The target was a DNA-binding transcriptional regulator of the HxlR family, or possibly one domain of it: MSGNNGPPADHEPRGRTTSEDIRARRESLSEDDRAAVEETVAELLDVLGKTHAMAVLSEFAVAEEPLRFSDLQSTLDVPPNTLSTRLSELTEAGLLVRESHDEVPPRVVYEPTEKAEGLFPAFGYLHEWAIEQATDR

The starting binder was a nanobody (VHH): EVQLVESGGGLVQPGGSLTLSCAASGFRISYLVLAWYRQAPGKKRELVAGVSPIGRTSYMDSVKGRFTISRDNAKNSVYLQMNSLRAEDTAVYYCAASPPFSPTSTYWGQGTLVTVSS

In silico complex, binder last:
């Protein structure tokens, strides 16, 4: 196929934009797959929409090592029963892994899964968007 | 141990340049808003420059065109290039990092002194 042989205008990226990449993936999905994707997002929002859930998960975005319950308590002003429930829910959702090490006393830690790590850039975008909404009214 | 450590301050002539550096340890900066603040004696701390997780920058009016903030997520560091320095830029400069969604959560460095003196 004969292409445009003229000089390009300014420098243009040759790749597709992020939104075009997402659209192309969406257009290749079956209707059943599209419904499953929508349900996956809805289930995520149900988990993350609970009080303090985003704050708890966001601590793992900045952590360099696994965190204990007490580490999260020292950073977050979250009631202990609520923190315990959120950690359990995030673990059940596949966003955290809870590990108990055989020590005396047992050492229990949490760390993010690859599923959660894939979400952390979205937290940055959401935070930047929220700053713009709160300061640009 | 969670720390932000600034370096690069010092005494410089008007019109001179300095590069401030800030290294984070004990936490990852990749998804944080990063900023430089300054505080002159007897004045309130003021925001000088900020950079978002996706690289958008902002500057106070008096430093636009003279200062450049940048981040290096791989080195867990943020920088402030200061050019065309003026006497009114004399202050203690602080690095700050703000996690999303945490109400307690701006991390501050101890500060580095910049003195611009003829």
């Amino acid at each position: 196929m004969s292409g445009n042989n003229g000089p390009p205008a300014d420098h243009e990226p040759r790749g597709r934009t992020t939104s075009e990449d997402i659209r192309a993936r969406r257009e290749s999905l079956s209707e059943d797959d599209r419904a499953a994707v929508e349900e996956t997002v809805a289930e995520l929002l149900d988990v993350l929409g609970k009080t303090h859930a985003m704050a708890v998960l966001s601590e793992f975005a900045v952590a360099e090592e696994p965190l204990r319950f007490s580490d999260l308590q020292s950073t977050l002003d979250v009631p202990p029963n609520t923190l315990s429930t959120r950690l359990s829910e995030l673990t059940e959702a596949g966003l955290l892994v809870r590990e108990s090490h055989d020590e005396v006393p047992p050492r229990v830690v949490y760390e993010p899964t690859e599923k959660a790590e894939g979400l952390f850039p979205a937290f940055g975008y959401l935070h930047e968007w929220a700053i713009e909404q709160a300061t640009d009214r | 141990e969670v720390q932000l450590v600034e370096s690069g301050g010092g005494l410089v002539q008007p019109g001179g340049s300095l590069t401030l550096s800030c290294a984070a340890s004990g936490f990852r900066i990749s998804y944080l808003v990063l900023a430089w603040y300054r505080q002159a004696p007897g004045k309130k701390r003021e925001l000088v420059a900020g950079v978002s997780p996706i690289g958008r920058t902002s500057y106070m009016d008096s430093v636009k065109g003279r200062f450049t903030i940048s981040r290096d997520n791989a080195k867990n560091s943020v920088y402030l290039q200061m050019n065309s320095l003026r006497a009114e830029d004399t202050a203690v400069y602080y690095c700050a990092a703000s996690p999303p969604f945490s109400p307690t959560s701006t991390y501050w460095g101890q500060g580095t002194l910049v003195t611009v003196s003829s």

The site comprised two largely helical stretches of the target, M54 to E65 and E117 to E132, together with loop residues T75 to D77. It mixed nonpolar and aromatic side chains with several acidic ones. Residues were numbered sequentially along each chain, not by an antibody scheme, and CDR1 to CDR3 denote the nanobody's binding loops. All structures and effects on binding were computed rather than measured. Each variant was made from, and compared with, the best design so far, termed the baseline.

## Variant 1: Y31I

Y31I, in CDR1, left predicted affinity essentially unchanged. Neither the starting design nor this variant could be placed reliably on the target, so the exchange of an aromatic ring for a branched aliphatic chain had no structural interpretation. The baseline was retained.

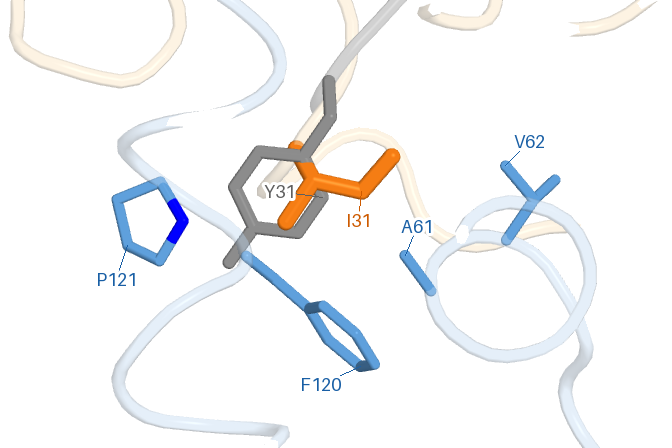
Y31I near target A61, V62, F120 and P121, with the old side chain gray, the new one orange and target residues blue, as in all close-ups. Throughout, dashed lines are the polar contacts of just the one model drawn; the text goes by what most predictions agree on, which may be fewer bonds.

## Variant 2: F27N

With F27N, also in CDR1, predicted affinity decreased. A large hydrophobic ring gave way to a small polar amide, but without a dependable binding geometry the loss could not be traced to contacts. F27 was kept.

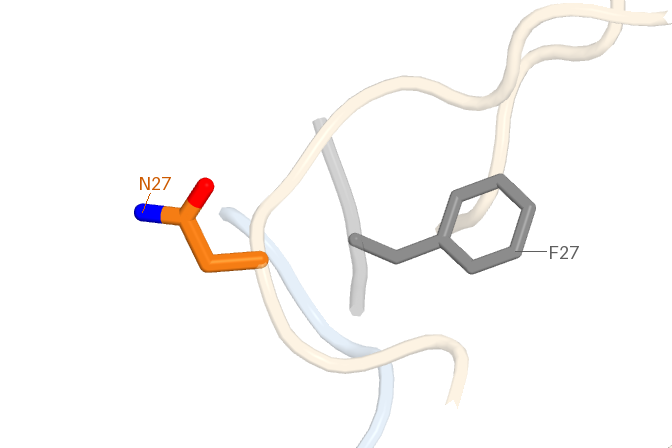
F27N, with the old binder laid onto the new pose and no target residue close enough to draw.

## Variant 3: T104S

The CDR3 replacement T104S scored level with the baseline and was not adopted. It removed a methyl group while preserving the hydroxyl, and the binder's placement remained uncertain.

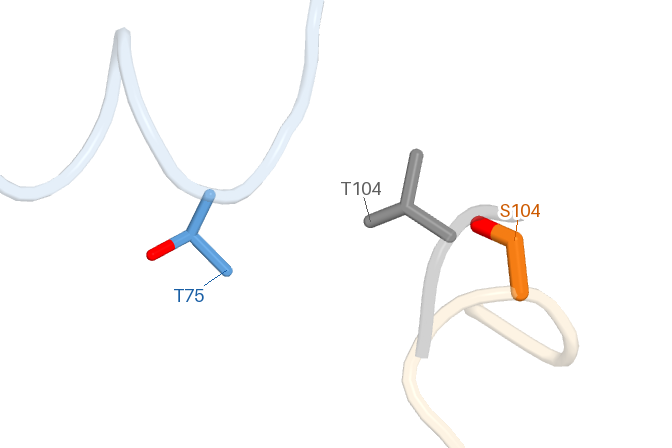
T104S beside target T75.

## Variant 4: G26S+Y31H+R56L

G26S+Y31H+R56L came out behind in the prediction and was dropped. CDR1 acquired a hydroxyl at position 26 and a smaller ring at 31, while CDR2 lost a positive charge. With no trustworthy pose and three simultaneous replacements, the cause was unresolved.

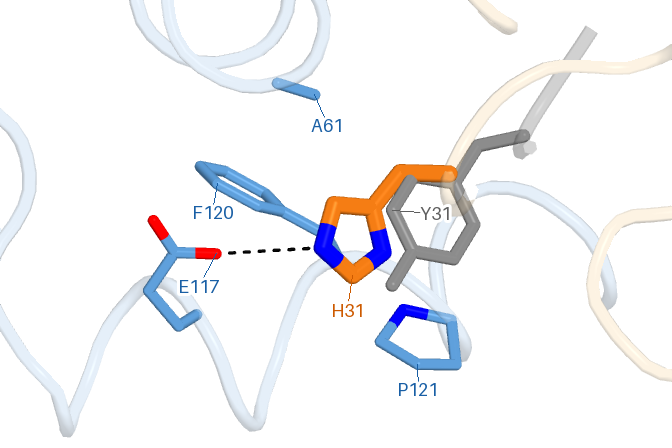
Y31H with target A61, E117, F120 and P121.

## Variant 5: G26N

G26N made no appreciable difference to predicted binding. Adding a polar side chain at this CDR1 position still gave no well-defined complex, and the starting design remained the baseline.

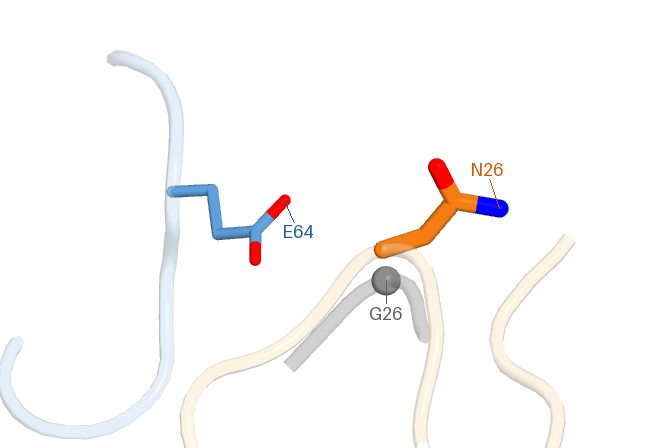
G26N beside target E64.

## Variant 6: P100L

P100L, in CDR3, was predicted to improve binding greatly. The binder now adopted a defined pose, in which L100 packed against target F123 and H127 and its backbone hydrogen-bonded to H127. Leucine offers a longer nonpolar side chain than proline, restores the backbone NH and relaxes the constraint of the ring. Any of these may have helped the loop settle against the target's aromatic residues. This variant became the baseline.

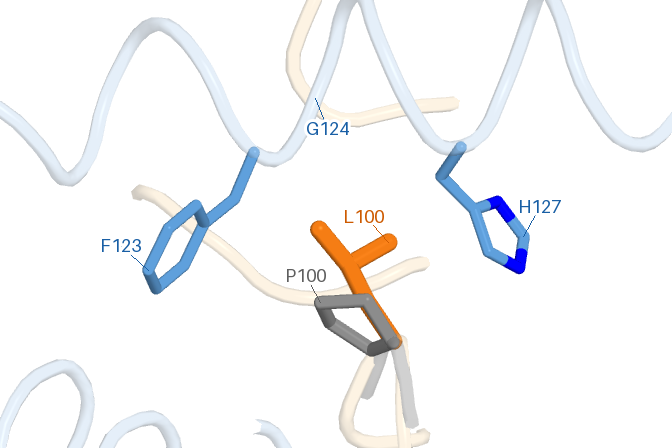
P100L with target F123, G124 and H127.

## Variant 7: P53I+I54T+S102T

The modelled interaction weakened with P53I+I54T+S102T, and the set was discarded. In CDR2, I53 rested on target G124, which proline had only grazed. Binder I54 had covered target G124, Y125 and E128, whereas T54 lost G124 and added a hydrogen bond to E128. In CDR3, T102 packed against target A55 and L76, where serine had made only marginal contact.

Elsewhere, binder R28 gained a hydrogen bond to the backbone of target A63, and binder L100 lost its bond to target H127. Reduced nonpolar coverage at position 54 was one possible cause, but the replacements could not be separated.

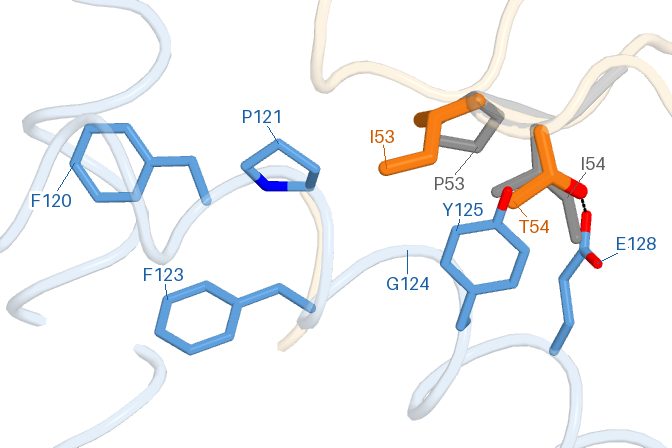
I54T and P53I with target F120, P121, F123, G124, Y125 and E128.

## Variant 8: F101I

Predicted affinity decreased sharply with F101I. In the baseline, this CDR3 phenylalanine lay against target M54, F123 and H127; with isoleucine, no reliable pose remained. Hydrophobicity alone therefore seemed insufficient, and the patch probably required the reach or flat face of the ring. F101 stayed.

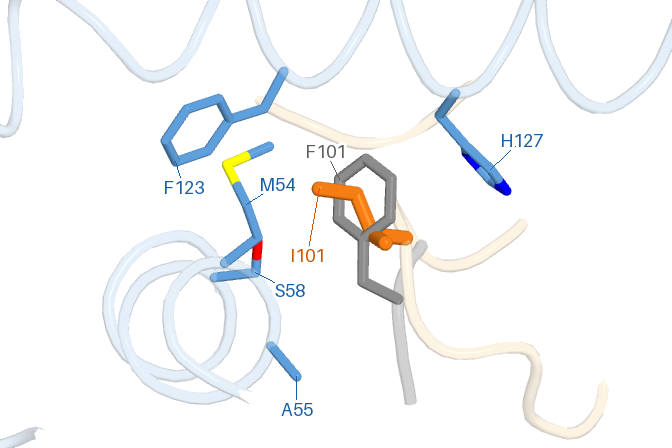
F101I with target M54, A55, S58, F123 and H127.

## Variant 9: L100S

L100S scored far below the baseline and was rejected. Leucine had packed against target F123 and H127, whereas the serine variant could not be positioned with confidence. Because serine also has a backbone NH and no ring, the earlier gain probably depended on leucine's nonpolar bulk and not merely on the removal of proline.

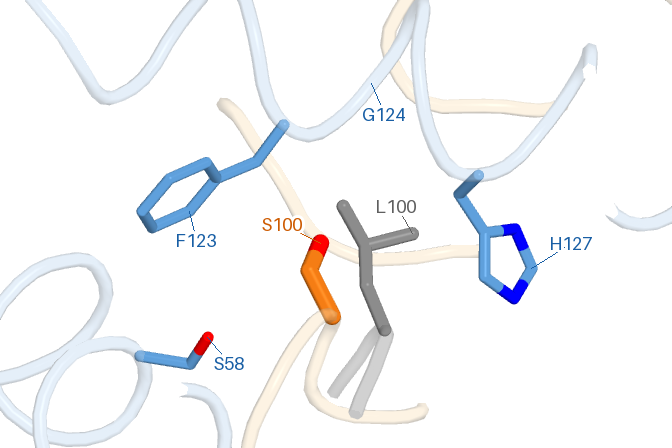
L100S laid onto the earlier design's pose, with target S58, F123, G124 and H127.

## Variant 10: R56S+L100P+P103A

R56S+L100P+P103A was predicted to impair binding severely, and the defined pose disappeared. The variant removed both the CDR2 arginine that formed a salt bridge with target E128 and the leucine that met target F123 and H127. Binder P103 had made no persistent contact. The return of proline at position 100 was the likeliest cause, given the starting design's behaviour, although the other replacements may have contributed. None was kept.

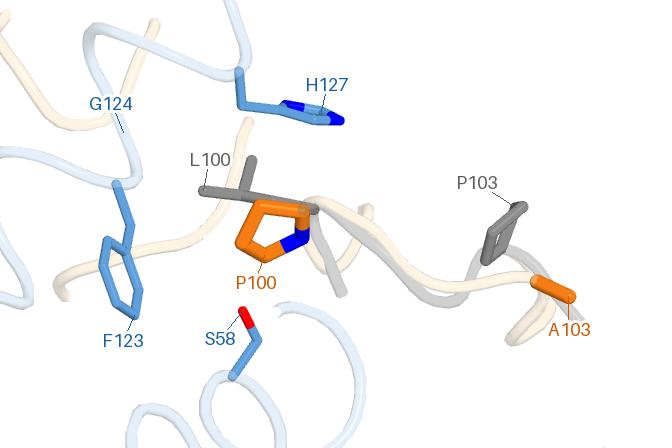
L100P and P103A with target S58, F123, G124 and H127.

## Variant 11: I54N

I54N came out behind the baseline in the prediction. Asparagine packed against target Y125 and hydrogen-bonded to it, but gave up isoleucine's contacts with G124 and E128. Binder R28 gained a bond to the backbone of target A63 and binder F101 reached target L126, while binder L100 and S105 lost their hydrogen bonds to target H127 and T75, respectively. The new polar bond apparently did not make up for broader nonpolar packing along the helix, and I54 was retained.

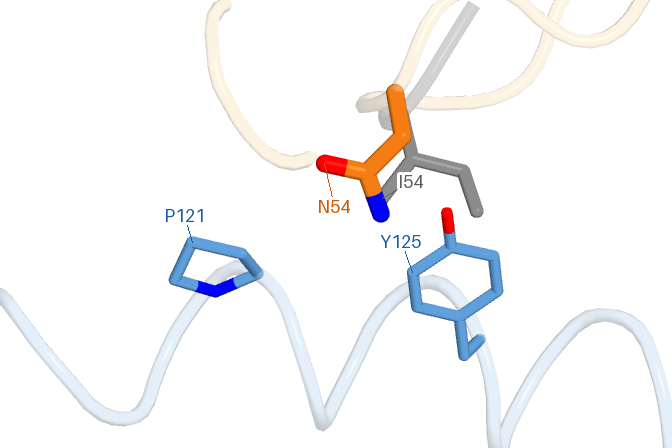
I54N with target P121 and Y125, the old binder laid onto the new pose.

## Variant 12: G26T+R28Y+R56E

With G26T+R28Y+R56E, the modelled interaction became much weaker. In CDR1, R28 had formed a salt bridge with target E117, hydrogen-bonded to the backbone of F60 and A61, and packed against V62. Tyrosine preserved only the main-chain bond to target V62 and lay against A63 and E64 instead. Binder T26, like glycine, scarcely met target E64, although binder F27 gained a backbone bond to it.

In CDR2, E56 still contacted target E128, but a salt bridge had become a pairing of like charges. Losing two arginines beside an acidic surface plausibly explained the result, though neither loss was isolated. The baseline stood.

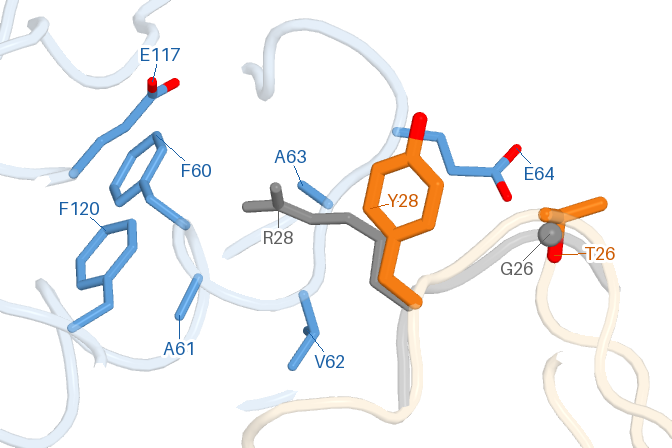
R28Y and G26T with target F60, A61, V62, A63, E64, E117 and F120.

## Variant 13: V33I+P99A+T106Q

Predicted affinity increased with V33I+P99A+T106Q, and all three replacements were carried forward. The contacts did not explain the gain: I33 in CDR1 newly brushed target H127, while CDR3 positions 99 and 106 had no stable contact before or after. Removing the proline next to binder L100 may have let the loop adjust, but no single replacement could be credited.

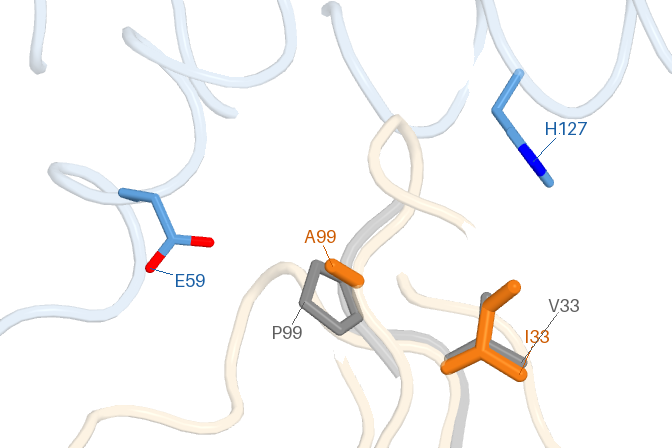
V33I and P99A with target E59 and H127.

## Variant 14: L32G

L32G, in CDR1, came out ahead in the prediction and became the baseline. Leucine had packed against target V62, which glycine hardly reached. However, binder A99 now lay against target S58 and E59, and the backbone of binder G26 bonded to target E64. Hydrogen bonds from binder R28 to target F60 and from binder L100 to target H127 were lost. Removing the bulky side chain may have allowed the neighbouring loops to seat more favorably.

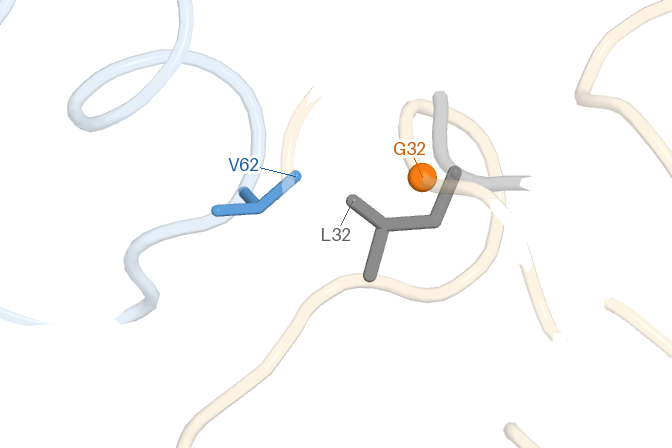
L32G beside target V62.

## Variant 15: I54V

I54V left the modelled interaction about as strong as before and was not adopted. Valine preserved the packing against target G124, Y125 and E128, and binder R28 regained its bond to the backbone of target F60. Taken with I54N, this suggested that a branched nonpolar side chain mattered more here than its exact length.

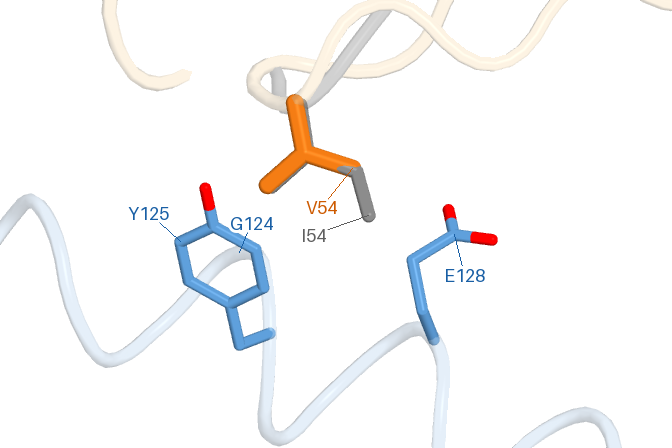
I54V with target G124, Y125 and E128.

## Variant 16: G26L

G26L scored about the same as the baseline, which was retained. The backbone hydrogen bond to target E64 persisted, leucine added packing against target E65, and binder R28 again bonded to the backbone of target F60. A nonpolar contact with this charged loop apparently offered little.

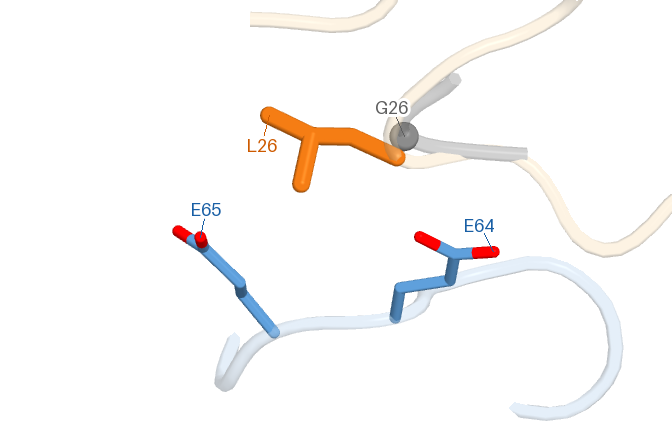
G26L with target E64 and E65.

## The final design and the target's preferences

The best design was variant 14, which carried L32G+V33I+P99A+L100 in place of the starting residues, the last through P100L, together with T106Q. It scored far above the start, had a confidently modelled interface, and had this sequence: EVQLVESGGGLVQPGGSLTLSCAASGFRISYGILAWYRQAPGKKRELVAGVSPIGRTSYMDSVKGRFTISRDNAKNSVYLQMNSLRAEDTAVYYCAASALFSPTSQYWGQGTLVTVSS

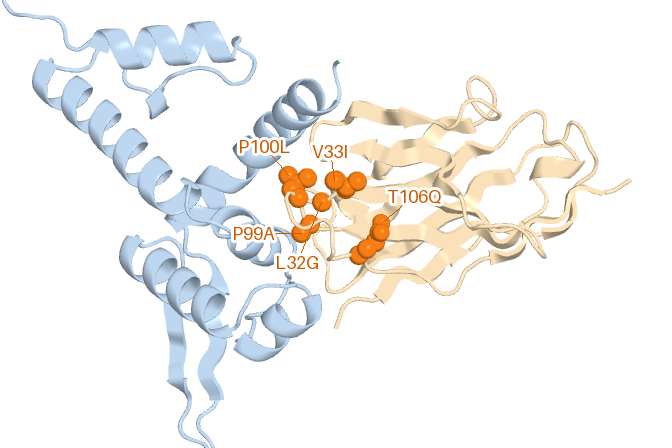
The whole final complex, with the target pale blue, the binder pale orange and side chains that differ from the start as orange spheres.

The predictions favored a hydrophobic anchor in CDR3: leucine at position 100 against target F123 and H127, and phenylalanine at 101 against target M54, F123, L126 and H127. Alongside these, binder A99 packed against target S58, E59 and V62, while binder S102 and S105 hydrogen-bonded to target A55 and E59, respectively. In CDR2, a branched nonpolar residue at 54, either isoleucine or valine, suited target G124, Y125 and E128.

Around this core, the predictions favored arginines facing acidic residues, with binder R28 paired to target E117 and binder R56 finally paired to target E132, although this evidence came from combined replacements. In CDR1, F27 packed against target V62, glycine was preferred to leucine at 32, and position 26 tolerated larger residues.

The choices to avoid, on these predictions, were proline or serine at binder position 100, isoleucine in place of the ring at 101, asparagine at 27 or 54, and the joint removal of the arginines at 28 and 56.